# Mutating a nanobody against an ABM domain-containing protein

Target, an ABM domain-containing protein from Micrococcales: MSIVVVARLFPKPGRKADFLAALEAASPAIHAERGCELYAGHEAPDGSLVLIEKWATQADLDAHAVGEPVLAYRAAKAEFEERPPVVEALVPLGYGDATRGTV

Starting nanobody, numbered sequentially like the target: QVQLVESGGGSVQAGGSLRLSCAASGSTSSIYPMGWFRQAPGKEREGVAALLVSGDLTYYANSVKGRFTVSLDNAKNTVYLQMNSLKPEDTALYYCAAWPFVYPGTSSPSALDYWGQGTQVTVSA

This is the structural model for those sequences.
Amino acid sequence: MSIVVVARLFPKPGRKADFLAALEAASPAIHAERGCELYAGHEAPDGSLVLIEKWATQADLDAHAVGEPVLAYRAAKAEFEERPPVVEALVPLGYGDATRGTV
Amino acid sequence: QVQLVESGGGSVQAGGSLRLSCAASGSTSSIYPMGWFRQAPGKEREGVAALLVSGDLTYYANSVKGRFTVSLDNAKNTVYLQMNSLKPEDTALYYCAAWPFVYPGTSSPSALDYWGQGTQVTVSA
Repeated sequence: MSIVVVARLFPKPGRKADFLAALEAASPAIHAERGCELYAGHEAPDGSLVLIEKWATQADLDAHAVGEPVLAYRAAKAEFEERPPVVEALVPLGYGDATRGTV
Repeated sequence: QVQLVESGGGSVQAGGSLRLSCAASGSTSSIYPMGWFRQAPGKEREGVAALLVSGDLTYYANSVKGRFTVSLDNAKNTVYLQMNSLKPEDTALYYCAAWPFVYPGTSSPSALDYWGQGTQVTVSA
């Protein structure tokens, strides 16, 4: 069963470009991880970022959580983060057809 | 809130061993991944080793595989980094960190990237 994760990220004022660079640099390696079906950053109107992720299995998400790509990302972004991220793992409702009813 | 306290750093000659400790306090039902990062002079901070307690998963940077071991003492809520066969290039400030992780139907607690203040490891040739 796939896992959907939503994370809200909070760059320091004036350091958003640096935070984005860290996220951009990490993204190719994260996309290459087993089971990564989505790892997509978005800008929110308040200046925060929203990351939407999809992993094919819990085991894939577990491996990501301690994988080299995410450790490199965490080391790179740490200096530019104002507040801790808010992270939620979501249970899909799965309504309608599979293409439009899931992420 | 979670507090991370590192200890065990010091100076050692090449080929020697050290064990770093990271005691976590204030955690209630933490399933946070925890790990070790290092920063050598003039270099960027890099991940060294990590573990996910609930999944019994570990990560090691290629430069430390076979020499370093990360482990957990559940009773003490303490993560260790055993460093064997140390080399001068292992000289760095070592940080303990913990970061958010969630299972379906849950949210992270005040999902913090927690960082210790660091402990110095110096390896003489």

None of these binders was made or tested, and all structures and binding effects are predictions.

## Pro33→Trp + Trp99→Leu + Ser107→Leu

Relative to the starting nanobody, the initial reference, these mutations made the predicted interaction much weaker. In the reference, Pro33 of CDR1 lay against target Ala65 and Val66. In CDR3, Trp99 hydrogen-bonded to the backbone of target Ala65 and contacted Leu71 and Arg74, while Ser107 met target Glu88. The mutant could not be placed reliably, so crowding by the bulky Trp33 is only one possible cause.

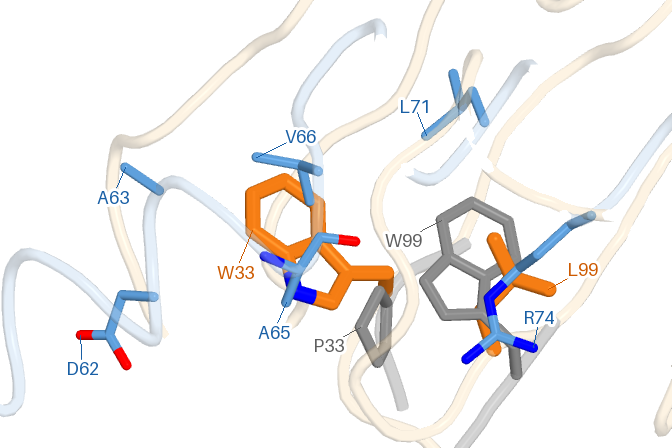
Trp99→Leu and Pro33→Trp, laid onto the reference pose near target Ala65, Val66, Leu71 and Arg74, with old side chains gray, new ones orange and target residues blue. Dashes in these pictures mark polar contacts in a single prediction; some don't hold up in repeat predictions, and the text doesn't count them.

## Leu51→Trp + Leu57→Lys + Ala111→Val

Once these mutations were introduced, the nanobody became a far weaker binder in the model. In CDR2, Leu51 had grazed target Val66 and Leu57 had rested on target Asp62. Ala111 of CDR3 had brushed target Pro84, Pro85 and Val87. Lysine might seem a natural partner for Asp62, but no dependable binding mode emerged, leaving the cause unresolved.

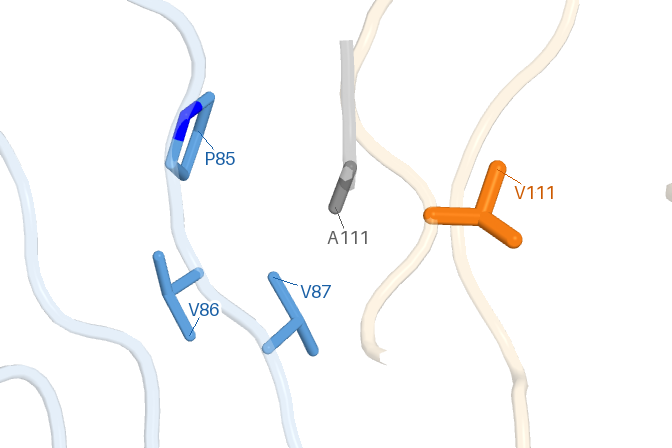
Ala111→Val beside target Pro85, Val86 and Val87.

## Pro33→Ala

Our model suggested that Pro33→Ala enhanced recognition of the target, and this mutant became the reference. Where proline had contacted target Ala65 and Val66, alanine only skimmed Val66. However, the neighboring binder Tyr32 gained a hydrogen bond to target Asp62 and contact with Ala65, and binder Asp113 reached target Pro85. Removing the rigid ring may have let CDR1 settle more closely against the helix.

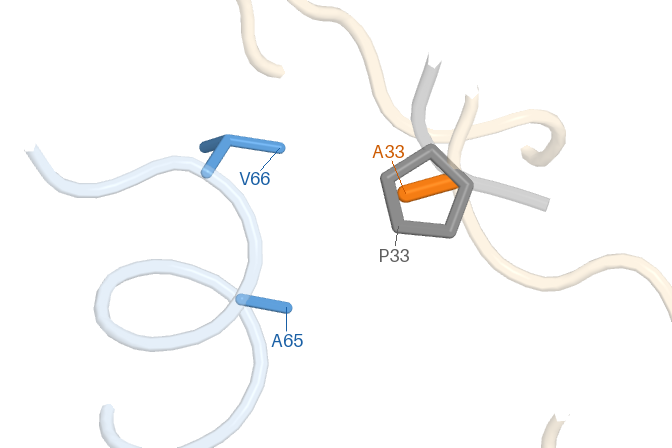
Pro33→Ala beside target Ala65 and Val66.

## Pro100→Val

The predicted effect of Pro100→Val on binding was detrimental. Neither residue held a steady target contact at this CDR3 position, yet the loop's other contacts changed. Binder Ser110 and Leu112 gained backbone hydrogen bonds to target Val87 and Pro85, respectively, and Ala111 replaced Leu112 against target Pro84. These gains do not explain the decline, but proline restricts the backbone and may have supported a better loop shape.

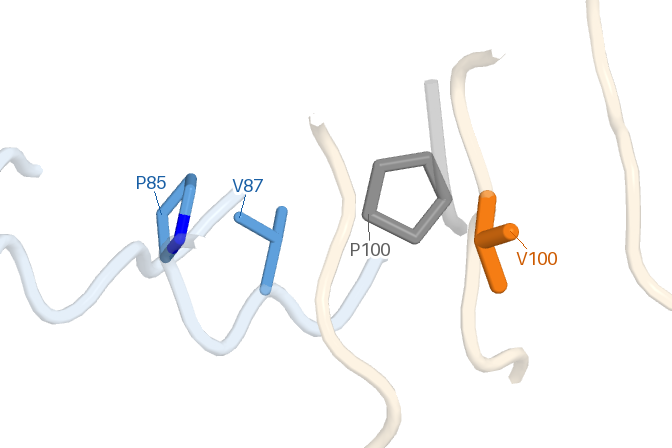
Pro100→Val with target Pro85 and Val87.

## Trp99→Glu + Phe101→Arg

This pair was predicted to be unfavorable for binding. Glu99 traded tryptophan's contacts with target Leu71 and Arg74 for a salt bridge to Arg74, and binder Leu57 gained contact with target Val66. In the reference, Phe101 of CDR3 covered a hydrophobic patch formed by target Val5, Leu61, Val87 and Ala89, whereas Arg101 merely grazed Val87. Losing that nonpolar cover plausibly outweighed the new charge pair.

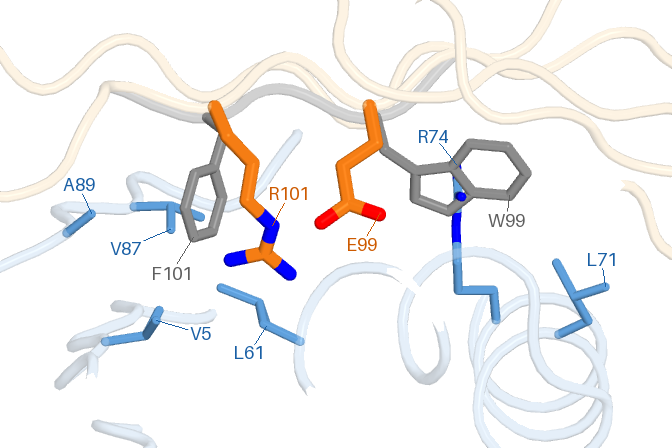
Trp99→Glu and Phe101→Arg with target Val5, Leu61, Leu71, Arg74, Val87 and Ala89.

## Leu51→Ile + Tyr59→Asn + Pro104→Phe

Relative to the reference, these mutations made the modelled interaction much weaker. Ile51, like leucine, only brushed target Val66. Tyr59 of CDR2 had spanned target Val66, Glu68 and Leu71, but asparagine kept only Val66, adding a hydrogen bond to its backbone. In CDR3, Phe104 met target Leu90 where proline had met Ala89. Losing the broad tyrosine ring or the proline's rigidity could each have mattered.

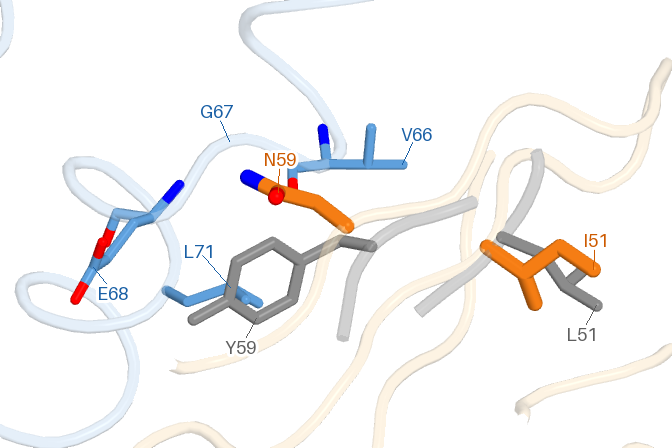
Tyr59→Asn and Leu51→Ile near target Val66, Glu68 and Leu71.

## Val102→Phe + Tyr103→Ile

With these CDR3 mutations, the nanobody became a far weaker predicted binder. Val102 had formed backbone hydrogen bonds with Val87 and Ala89 on a target strand. Phe102 still touched both but lost the bonds. Tyr103 had lightly touched target Gln58 and Ala89, and isoleucine kept only the latter. Backbone pairing needs precise alignment, which the larger phenylalanine or the branched isoleucine may have disturbed.

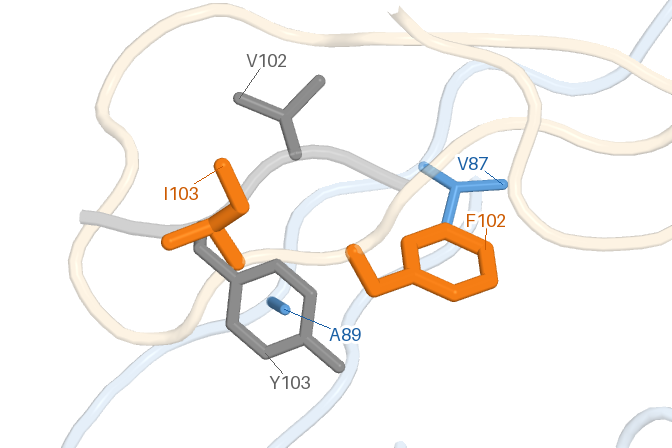
Val102→Phe and Tyr103→Ile near target Val87 and Ala89, with the old binder laid onto the new pose.

## Trp99→Asp + Phe101→Met + Ala111→Ser

Our model suggested that this combination improved recognition of the target, so it became the reference. Asp99 gave up tryptophan's contact with target Leu71 but formed a salt bridge with Arg74. Met101 stayed on the hydrophobic patch, touching target Val5, Val87, Glu88 and Ala89. Ser111 lost alanine's faint contact with target Pro85.

Elsewhere, the backbone of binder Ala98 hydrogen-bonded to target Arg74, Tyr114 reached target Pro85, and Leu57 reached target Val66. Binder Asp113 lost its salt bridge to target Lys77 and its contact with Pro85, but also its proximity to the like-charged Glu81. The contrast with Trp99→Glu + Phe101→Arg suggests that an acid at 99 was workable when 101 stayed nonpolar, though no single mutation can take the credit.

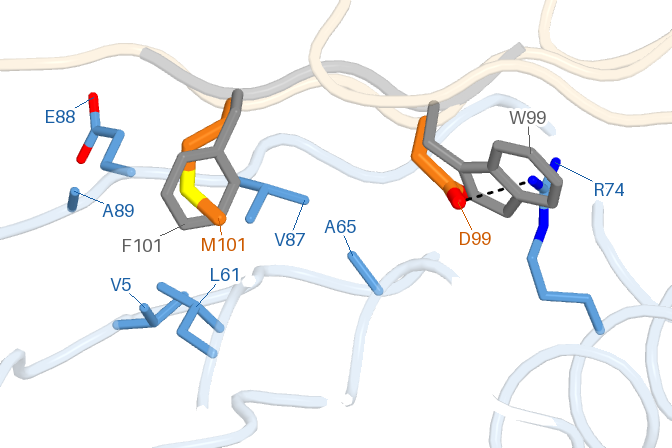
Phe101→Met and Trp99→Asp with target Val5, Leu61, Arg74, Val87, Glu88 and Ala89.

## Val53→Thr + Tyr103→Leu

The computed effect of this pair on binding was favorable, and it was carried forward as the reference. Position 53 of CDR2 had no lasting target contact with either side chain. Tyr103 had by now hydrogen-bonded to target Gln58 and rested on Ala89, whereas leucine only skimmed Ala89. Binder Pro104 gained contact with that alanine, perhaps because the loop seated better, but the contacts do not clearly explain the improvement.

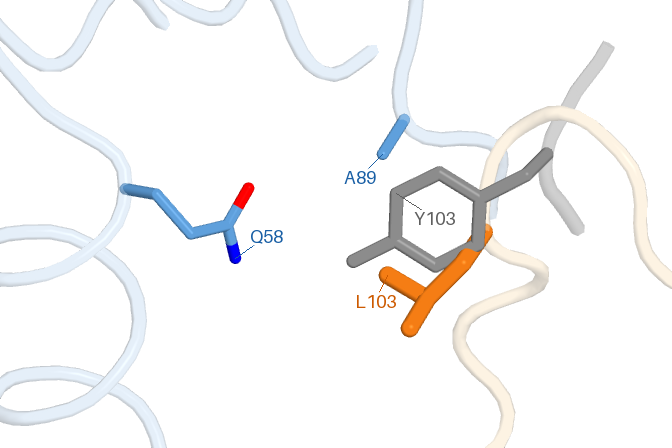
Tyr103→Leu near target Gln58 and Ala89.

## Pro100→Ala

Pro100→Ala was predicted to be strongly unfavorable for binding. In this reference, proline sat against target Pro85 and Val87, while alanine just reached Val87. Binder Val102 gained contact with target Glu88, but Leu57 lost target Val66 and Tyr114 lost target Pro85. Since valine had also done worse here, the ring's shape and rigidity probably mattered more than hydrophobicity alone.

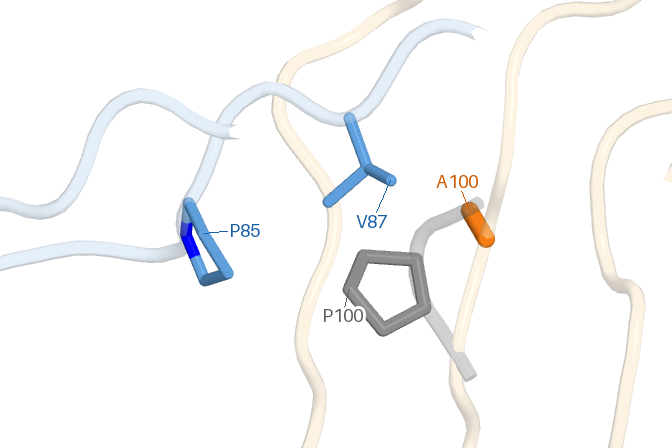
Pro100→Ala beside target Pro85 and Val87.

## Met101→Arg

Relative to the reference, Met101→Arg weakened the predicted interaction greatly. Methionine had covered target Val5, Leu61, Val87 and Ala89, but arginine found no steady partner. Binder Val102 also lost its backbone hydrogen bonds to target Val87 and Ala89, and Pro104 left Ala89. Burying a charge among nonpolar groups is costly, so arginine probably avoided the patch and unseated its neighbors.

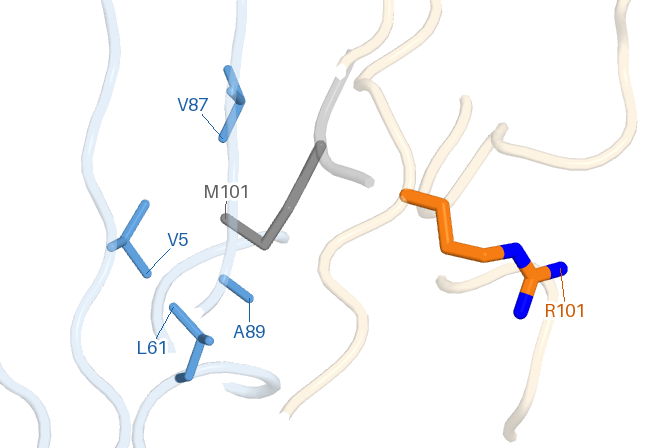
Met101→Arg with target Val5, Leu61, Val87 and Ala89.

## Tyr32→Arg + Pro100→Thr

Once this pair was introduced, the nanobody was expected to bind far more weakly. Tyr32 had hydrogen-bonded to the backbone of target Leu61 and Asp62 and to the Asp62 side chain, while leaning on Ala65. Arginine kept only Ala65, forming no salt bridge with Asp62. Thr100 lost target Pro85 and only grazed Val87, and binder Ala50 lost target Leu71. Replacing Pro100 was already costly alone, so arginine's share is uncertain.

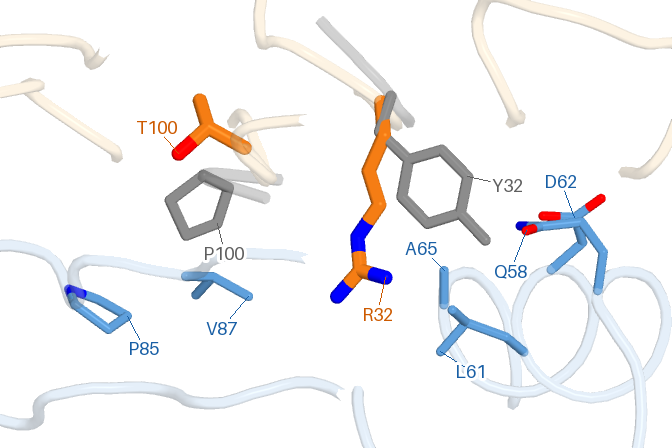
Tyr32→Arg and Pro100→Thr with target Leu61, Asp62, Ala65, Pro85 and Val87.

## Asp99→Pro

Our model suggested that Asp99→Pro severely hindered recognition of the target. In this reference, Asp99 only lightly touched target Ala65 and Arg74, without its earlier salt bridge. Proline lay more firmly against Arg74, but binder Ala98 lost its backbone hydrogen bond to that arginine and Met101 lost target Leu61. A proline directly before Pro100 may have forced the loop into a poorer shape.

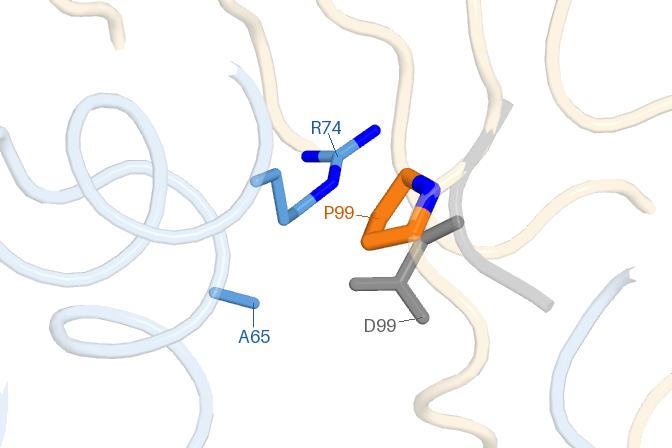
Asp99→Pro beside target Ala65 and Arg74.

## Tyr32→Gly + Tyr59→Gly

The predicted effect of these mutations on binding was highly detrimental. Gly32 kept none of tyrosine's contacts with target Leu61, Asp62 and Ala65. Gly59 lost target Glu68 and Leu71 and only brushed Val66. The nanobody shifted, and although its Thr106 gained a backbone hydrogen bond to target Ala89, Met101 left target Val5, Leu61 and Val87. Together, the tyrosines apparently helped hold the binder in position.

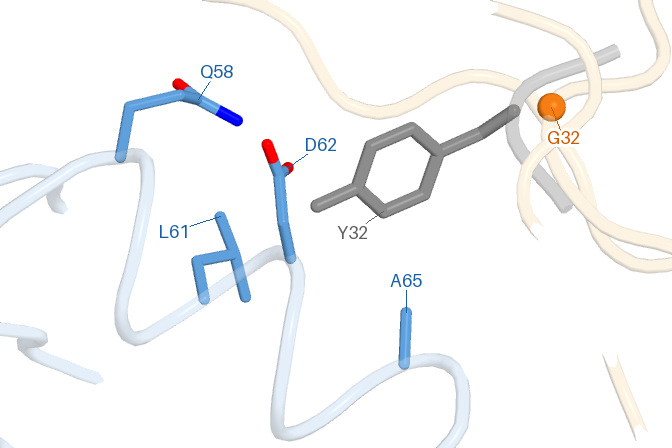
Tyr32→Gly near target Gln58, Leu61, Asp62 and Ala65.

## Leu57→Thr + Pro100→Ala + Met101→Ala

This combination was computed to be very unfavorable for binding. Leu57 had rested on target Asp62, Ala63 and Val66, while Pro100 and Met101 had covered the nonpolar surface around target Val87. The mutant's position could not be predicted with confidence. Smaller side chains would cover less of both surfaces, though Pro100→Ala had caused a large decline by itself.

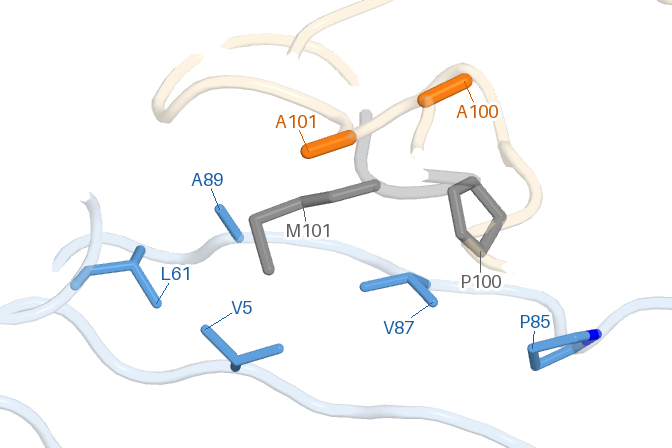
Met101→Ala and Pro100→Ala with target Val5, Leu61, Pro85, Val87 and Ala89.

## Thr53→Pro

Relative to the reference, Thr53→Pro made the modelled interaction much weaker. Neither residue made a stable target contact, and the only change was added contact between binder Tyr32 and target Asp62. The contacts do not account for this result. Proline may have strained CDR2, whose backbone accepted both valine and threonine here.

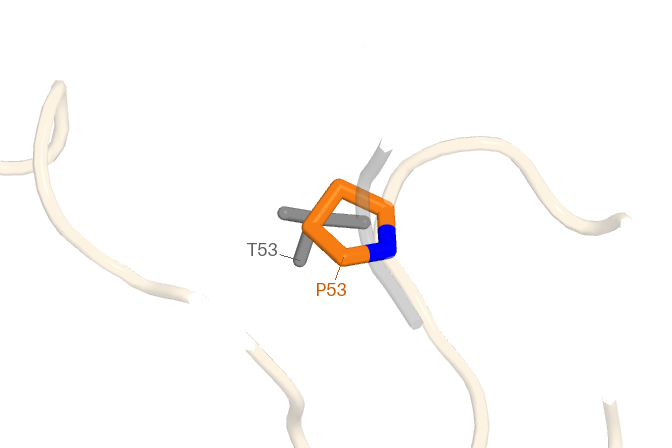
Thr53→Pro, with no target residue close enough to be drawn.

## Ala98→Asp + Pro100→Tyr

With these CDR3 mutations in place, the nanobody became a far weaker binder in the prediction. Ala98 had engaged target Arg74 through its backbone, and Pro100 had fitted against target Pro85 and Val87. No trustworthy complex was obtained, so there was no evidence that Asp98 could pair with Arg74. The decline was consistent with the other replacements of Pro100.

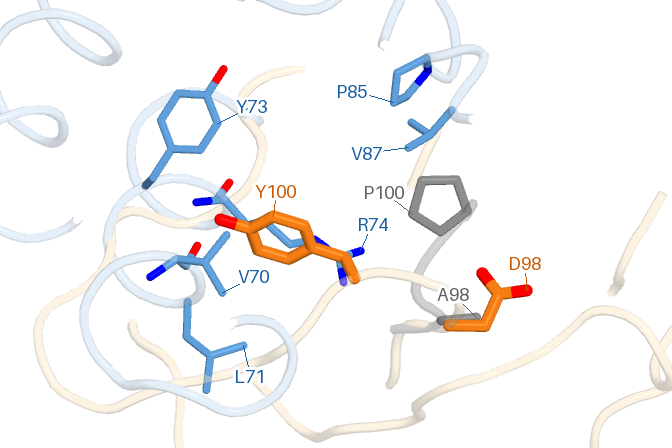
Pro100→Tyr and Ala98→Asp, laid onto the reference pose near target Leu71, Arg74, Pro85 and Val87.

## The final design and what the predictions favor

The best design carried Pro33→Ala + Val53→Thr + Trp99→Asp + Phe101→Met + Tyr103→Leu + Ala111→Ser. It was predicted to bind far better than the starting nanobody, with a confidently modelled interface.

Final sequence: QVQLVESGGGSVQAGGSLRLSCAASGSTSSIYAMGWFRQAPGKEREGVAALLTSGDLTYYANSVKGRFTVSLDNAKNTVYLQMNSLKPEDTALYYCAADPMVLPGTSSPSSLDYWGQGTQVTVSA

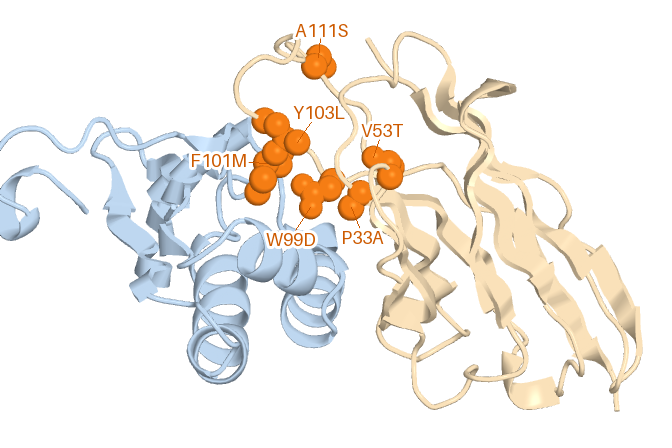
The final complex, with the target pale blue, the binder pale orange and the side chains that differ from the start as orange spheres.

On the target's strand side, the predictions favor a sizeable nonpolar residue at binder position 101, such as methionine, over target Val5, Leu61, Val87 and Ala89. They favor proline at 100, against target Pro85 and Val87, and a Val102 whose backbone pairs with target Val87 and Ala89. Binder Pro104 and Tyr114 extend this surface to target Val91 and Pro84, respectively.

Along the target's helices, the predictions favor a small alanine at binder position 33, beside a Tyr32 that hydrogen-bonds to target Leu61 and Asp62. Binder Ala50, Leu52, Leu57 and Tyr59 provide nonpolar and aromatic cover around target Val66. Framework Phe37, Arg45 and Trp115 meet the stretch from target Leu71 to Ala78, where the backbone of binder Ala98 engages Arg74. Aspartate fits at 99, although its salt bridge did not persist.

The predictions argue against charge at binder position 101, replacing Pro100, introducing proline at 53 or 99, and stripping away the tyrosines at 32 and 59 together. They favor keeping the hydrophobic patch covered and the loop shapes intact, since new hydrogen bonds and salt bridges did not by themselves ensure stronger predicted binding.